Student: What is the starting design, and how does it sit on its target?

Tutor: It is an 80-residue minibinder against a secreted protein from Paracoccaceae, or possibly one domain of it. All structures and outcomes here are computed, not measured, and real binding may differ.

Target: MKKLSFATALALVLAAGPGSAFTASNGLQVTDQGGGTFLVAYGGKSGPRAFWCAAGDYARRVLGLRVTDNLWRMSEPPRGAGQGVIFSVSPQGAATDAGIARFGPPSGRFSVGRAQNYCNDPADMVRED

Starting binder: DEIEELFRRYSKSYPNLSGLFRDLLAFLRRKKKKGPLRKEDFTSDAVEKFLNYKREKYNRSLSGRTSESFYSAVGRILRQ

The binder's third and fourth helices lie against an arginine-rich surface that includes the target's R49, R102, R109 and R114, along with its nonpolar V67 and F103. Each round modifies the incumbent, the best design so far, and substitutions carry forward only if the variant beats it.

Student: Would the binder be predicted to bind better or worse after S44E+E48Y?

Tutor: In helix 3, S44 hydrogen-bonds to the target's R102 and R114 and rests on F103. E48 forms salt bridges with target R109 and R114 and hydrogen-bonds to the S111 backbone. The prediction is far worse, with no reliable pose. Tyrosine gives up the charge pairing at 48, a plausible cause, though glutamate may also be too long at 44.

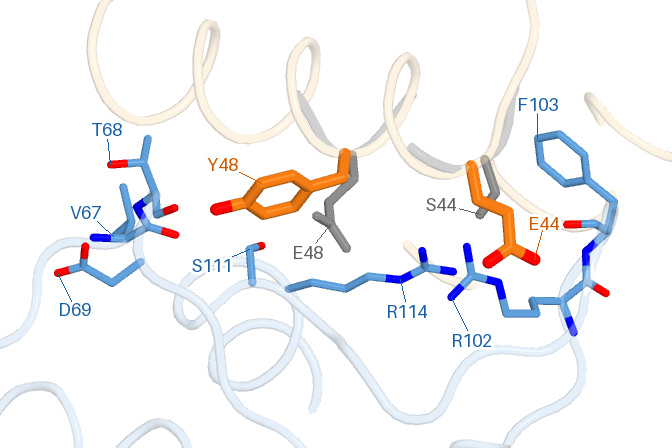
S44E+E48Y overlaid on the incumbent's pose near target R102, F103 and R114, with old side chains gray, new ones orange and target residues blue. Throughout, dashed lines are the polar contacts of just the one model drawn; the discussion ignores those that don't recur across predictions.

Student: Would R55Q+Y58N strengthen the modelled grip?

Tutor: Both are in helix 3. R55 touches target V67, hydrogen-bonds to Q116 and sits near the like-charged R60; Y58 has no steady contact. No, predicted binding stays roughly where it was. Q55 only grazes target N117, and N58 stays clear. Relief from repulsion may offset the lost contacts.

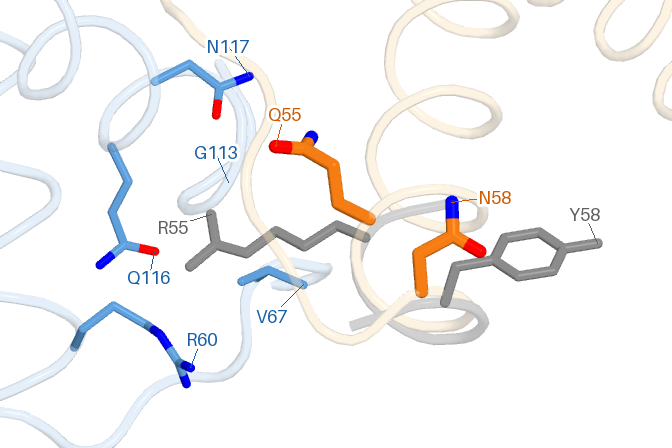
R55Q+Y58N near target R60, V67, Q116 and N117.

Student: Good or bad for predicted binding: E40S+N59H?

Tutor: Both are loop residues with no lasting target contact. Neither good nor bad, as modelled. The replacements make no steady contact either, which probably explains it.

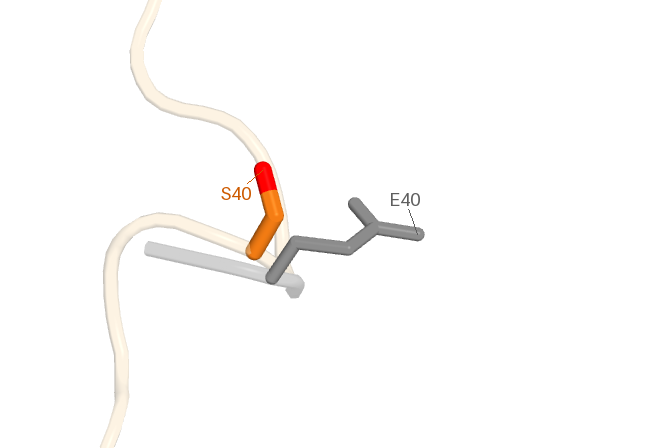
E40S, with no target residue close enough to draw.

Student: Does predicted binding get worse or better with E48R+Y71D?

Tutor: E48 pairs with the target's R109 and R114, and Y71, in helix 4, lies against R114. Far worse, most likely, and no dependable pose emerges. Arginine would bring positive charge to a positive patch, while aspartate removes the ring beside target R114. Either could be responsible.

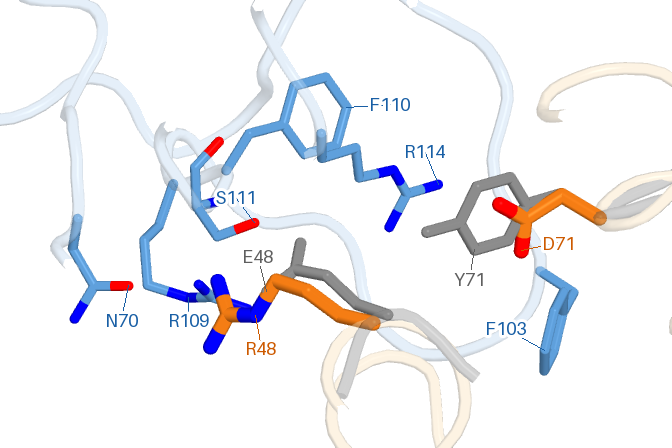
E48R+Y71D overlaid on the incumbent's pose near target F103, R109 and R114.

Student: Would the binder be expected to bind better or worse after E48D+E56Q?

Tutor: E48 bridges those same target arginines, and E56, in helix 3, touches target V67. Worse, by prediction. D48 still hydrogen-bonds to target S111 and touches R114, but the salt bridges disappear. Q56 keeps its contact, binder V47 meets target F103, and binder R55 leaves target V67. Aspartate, one carbon shorter, seems to lack the reach.

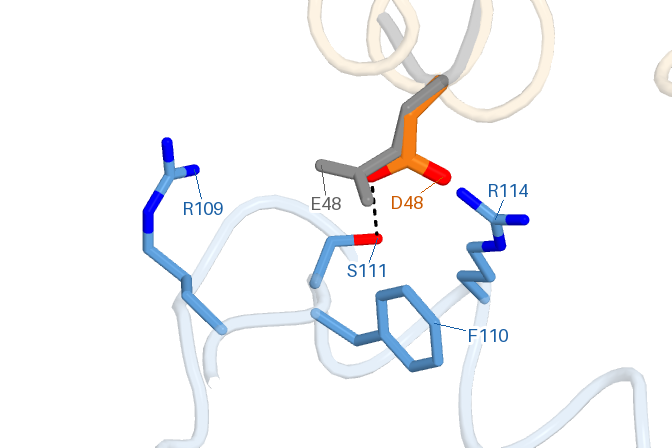
E48D near target R109, S111 and R114.

Student: Would T43M+N52V strengthen the computed grip?

Tutor: Loop residue T43 just brushes target F103. N52, in helix 3, hydrogen-bonds to target S111 and the backbone of V67. No, the predicted grip is much weaker, and the pose is uncertain. Valine's side chain cannot hydrogen-bond, so I suspect position 52, without clearing T43M.

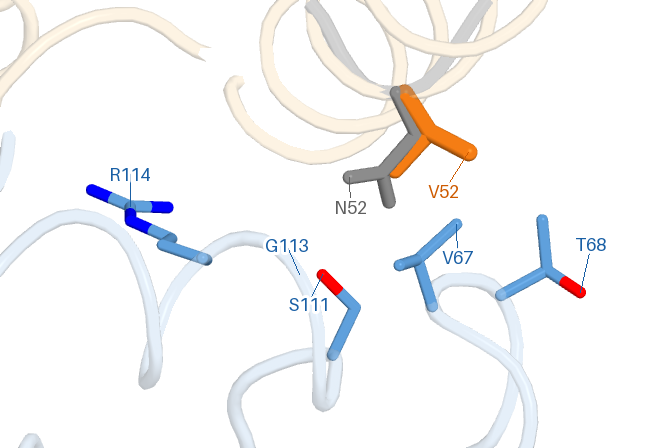
N52V overlaid on the incumbent's pose near target V67, T68 and S111.

Student: Good or bad for modelled binding: N52F+G64L?

Tutor: N52 links to target V67 and S111, while G64, in helix 4, makes a backbone hydrogen bond with target N117. Very bad, in the prediction, with no trustworthy pose. Phenylalanine replaces a polar group with bulk, and leucine may crowd a close backbone approach.

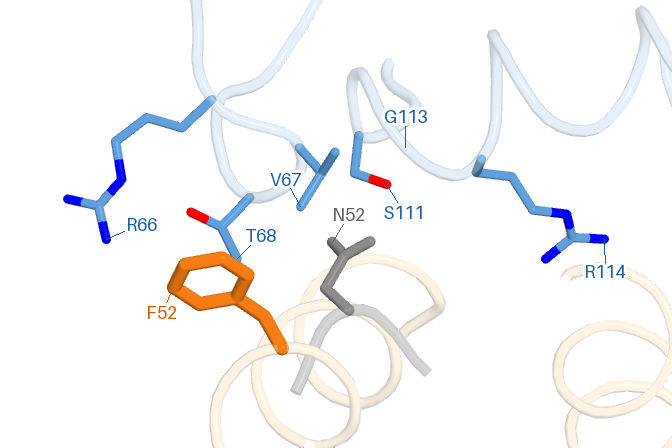
N52F near target V67, T68 and S111.

Student: Is binding expected to get worse or better with E48D+R79V?

Tutor: E48 holds the target's R109 and R114; R79, in helix 4, has no steady contact. The prediction is worse. D48 keeps only a hydrogen bond to target S111, and V79 stays clear. Binder R55 leaves target V67 and Q116 for N117, which binder S63 and S67 also engage. That apparently cannot replace the lost salt bridges.

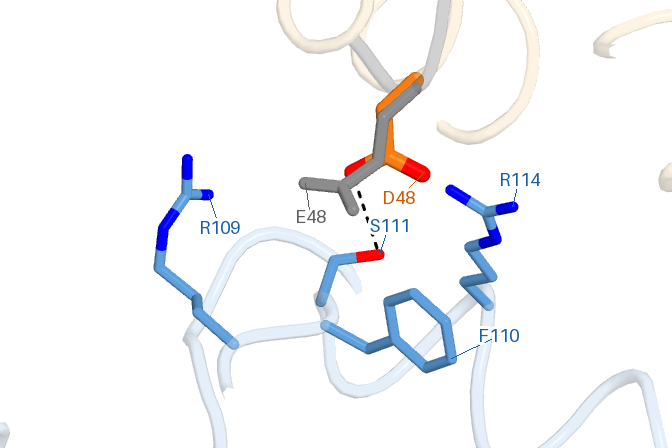
E48D beside target R109, F110, S111 and R114.

Student: Is the binder predicted to bind better or worse after N52T+R79Q?

Tutor: N52 hydrogen-bonds to target V67 and S111, and R79 is off the interface. Far worse, according to the model. T52 touches target V67 but loses the hydrogen bonds, binder R55 slips off V67, and Q79 makes no steady contact. Polarity alone seems insufficient at 52: threonine's short, branched shape probably misplaces its hydroxyl.

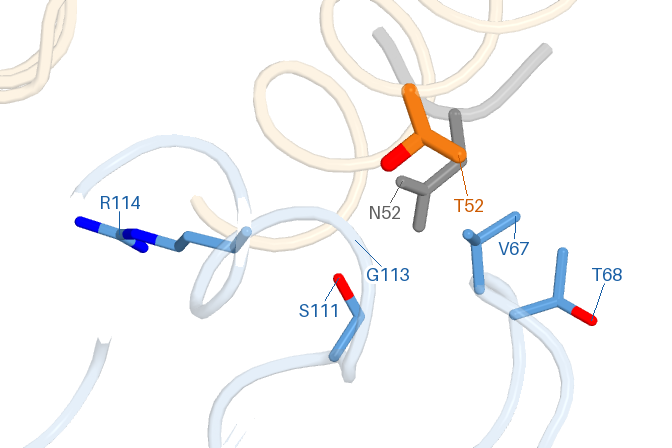
N52T near target V67, T68 and S111.

Student: Would E48D+R55L strengthen the predicted grip?

Tutor: E48 pairs with target R109 and R114, and R55 contacts target V67 and Q116. No, the computed grip weakens greatly, leaving no convincing pose. Every E48D variant has fared worse, implicating the shortened acid. Leucine may add to the damage, but there are no contacts to show how.

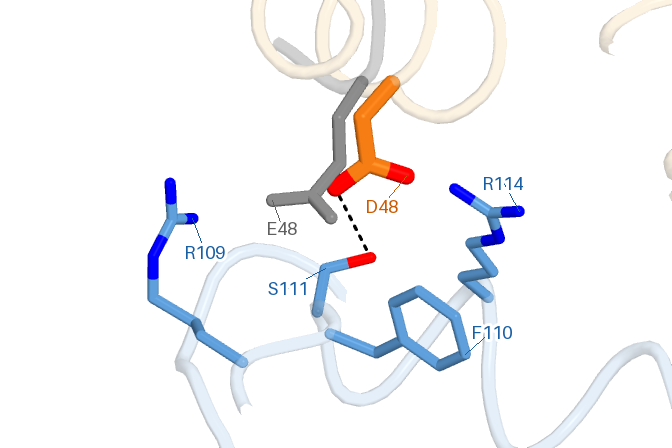
E48D with target R109, S111 and R114.

Student: Good or bad for computed binding: R65M+E68K+Y71F+R79P?

Tutor: All are in helix 4. R65 forms a salt bridge with target D121. E68 forms one with target R49 and hydrogen-bonds to Y118. Y71 lies on target R114, and R79 has no steady partner. Bad, the model predicts. M65 touches target P122, K68 faces the like-charged R49, F71 stays on R114, and binder S67 meets target N117. P79 makes no steady contact. Lost charge pairing is the likeliest explanation, though proline can also disturb a helix.

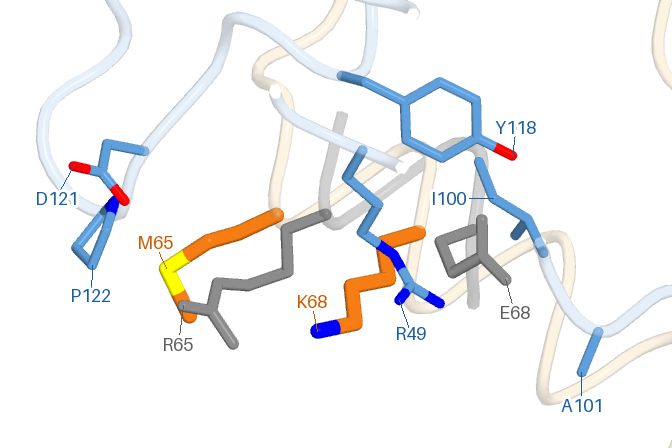
R65M+E68K near target R49, Y118, D121 and P122.

Student: Does modelled binding get worse or better with D45Y+Y71D?

Tutor: D45, in helix 3, forms salt bridges with target R102 and R109, and Y71 leans on target R114. Far worse is the expectation, with no settled pose. Losing the acid or the ring could explain it. Adding an acid at 71 apparently does not compensate, even beside an arginine.

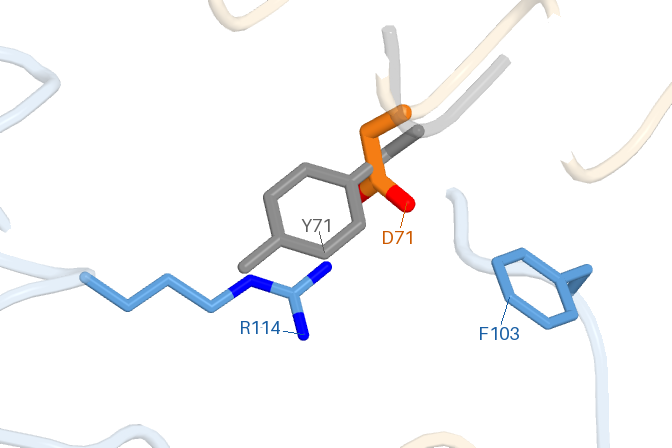
Y71D overlaid on the incumbent's pose near target F103 and R114.

Student: Would the binder be expected to bind better or worse after G64A+R65L+Y71E+V74E?

Tutor: Along helix 4, G64 bonds to the backbone of target N117, R65 pairs with target D121, Y71 touches target R114, and V74 touches target F103. Far worse, the model suggests, and it cannot place the binder reliably. A salt bridge is removed and charges replace packing residues, so several causes are plausible.

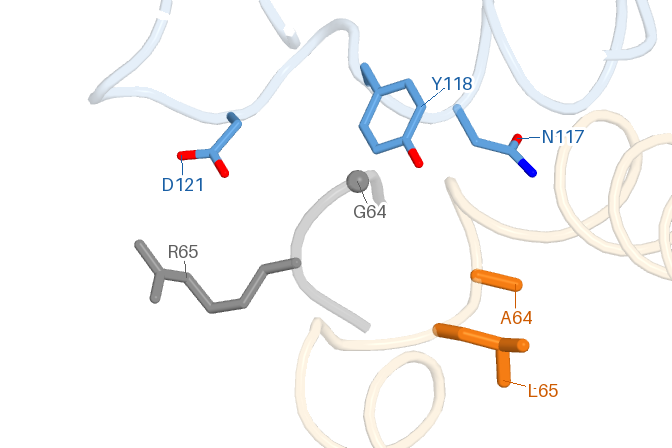
G64A+R65L overlaid on the incumbent's pose near target N117, Y118 and D121.

Student: Would S61Q+E68D strengthen the modelled grip?

Tutor: Loop residue S61 has no steady contact, while E68 engages target R49 and Y118. Yes, predicted binding strengthens, and this becomes the incumbent. Q61 lightly touches target Q116, N117 and N120, and D68 keeps the salt bridge, hydrogen bond and packing. Here a shorter acid still reaches. Its lower flexibility or glutamine's added reach may help, but the contacts do not settle which.

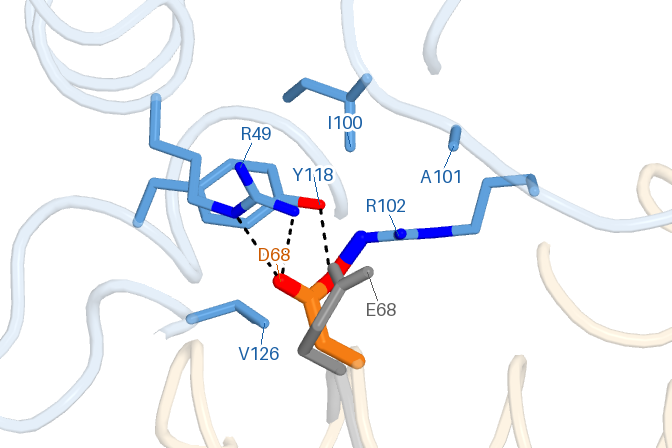
E68D near target R49, R102 and Y118.

Student: Good or bad for predicted binding: S44D+Y71F?

Tutor: In the new incumbent, S44 touches target F103 and hydrogen-bonds to R114, and Y71 lies against both. Good, by prediction, so both substitutions carry forward. D44 forms salt bridges with target R102 and R114 and hydrogen-bonds to the F103 backbone. F71 keeps the ring's contacts, and binder Q61 gains a backbone hydrogen bond to target N120. The new charge pairing is the likelier source of the gain, and the hydroxyl at 71 looks dispensable.

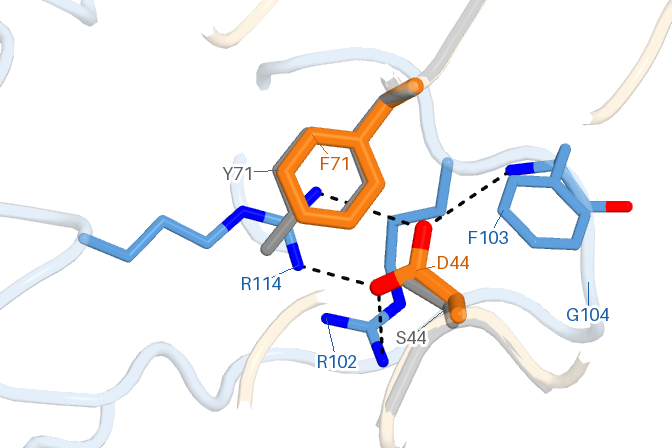
S44D+Y71F near target R102, F103 and R114.

Student: Does computed binding get worse or better with L28I+L51N+N52D+R55M?

Tutor: L28, in helix 2, and L51, in helix 3, have no steady contact. N52 hydrogen-bonds to target V67 and S111. R55 contacts target V67 and Q116, near R60. Better, most likely, making this the predicted best so far and the new incumbent.

N51 hydrogen-bonds to target N117, as do binder S67 and the L62 backbone. D52 keeps the bond to target S111 and nestles against V67 and T68. M55 rests on target G113, and I28 stays clear. Binder E48 picks up target F110, while binder Q61 and F71 lose packing on target Q116 and F103, respectively. The extra bonds to N117, reduced repulsion and aspartate's asparagine-like shape may all contribute.

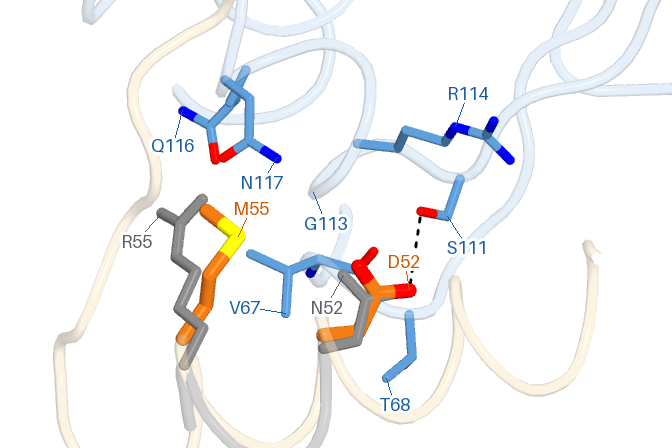
N52D+R55M near target V67, T68, S111 and G113.

Student: Would the binder be predicted to bind better or worse after T43I+D45Y+R65L+G75E?

Tutor: T43 and helix 4's G75 skim target F103. D45 pairs with target R102 and R109, and R65 with target D121. Far worse, in the prediction, with no credible pose, so the incumbent stays. Removing salt bridges on both helices is the probable cause.

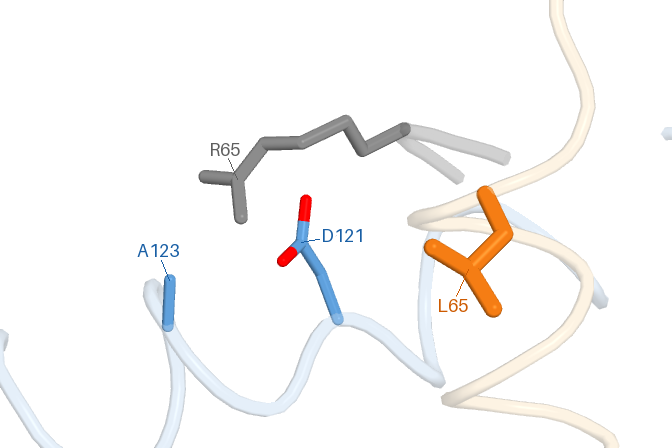
R65L overlaid on the incumbent's pose near target D121 and A123.

Student: Which design comes out best overall?

Tutor: The one carrying L28I+S44D+L51N+N52D+R55M+S61Q+E68D+Y71F. It is predicted to bind far better than the start, with a confidently modelled interface.

Final binder: DEIEELFRRYSKSYPNLSGLFRDLLAFIRRKKKKGPLRKEDFTDDAVEKFNDYKMEKYNRQLSGRTSDSFFSAVGRILRQ

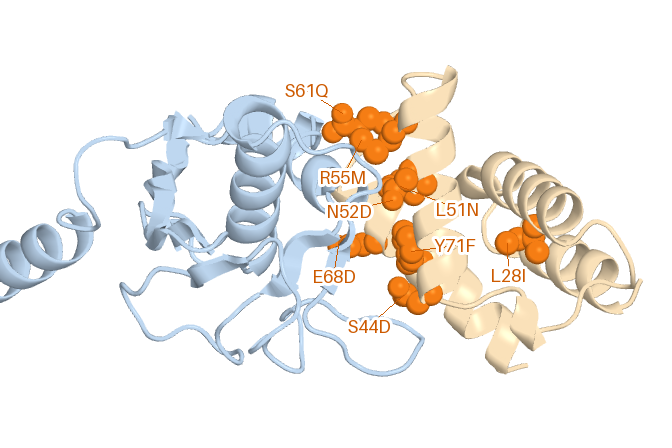
The final complex, with the target pale blue, the binder pale orange and side chains that differ from the start as orange spheres.

Student: So what does this target want from a binder?

Tutor: The predictions favor acids of the right length facing the target's R102, R109 and R114: aspartate at binder positions 44 and 45, and glutamate at 48. On helix 4, they favor an acid at 68 for target R49 and arginine at 65 for target D121.

They also favor aspartate or asparagine at binder 52 beside target S111, an aromatic ring at 71 against target R114, and valine at 74 against target F103. Around target N117, the best design uses its N51, Q61 and S67, with glycine at 64 allowing a close backbone approach.

Variants are predicted to fare worse with a shortened or non-acidic side chain at binder 48, tyrosine at 45, valine, threonine or phenylalanine at 52, anything tried in place of G64 or R65, lysine at 68, or an acid at 71. Since substitutions always come in groups, each single-position preference remains an inference.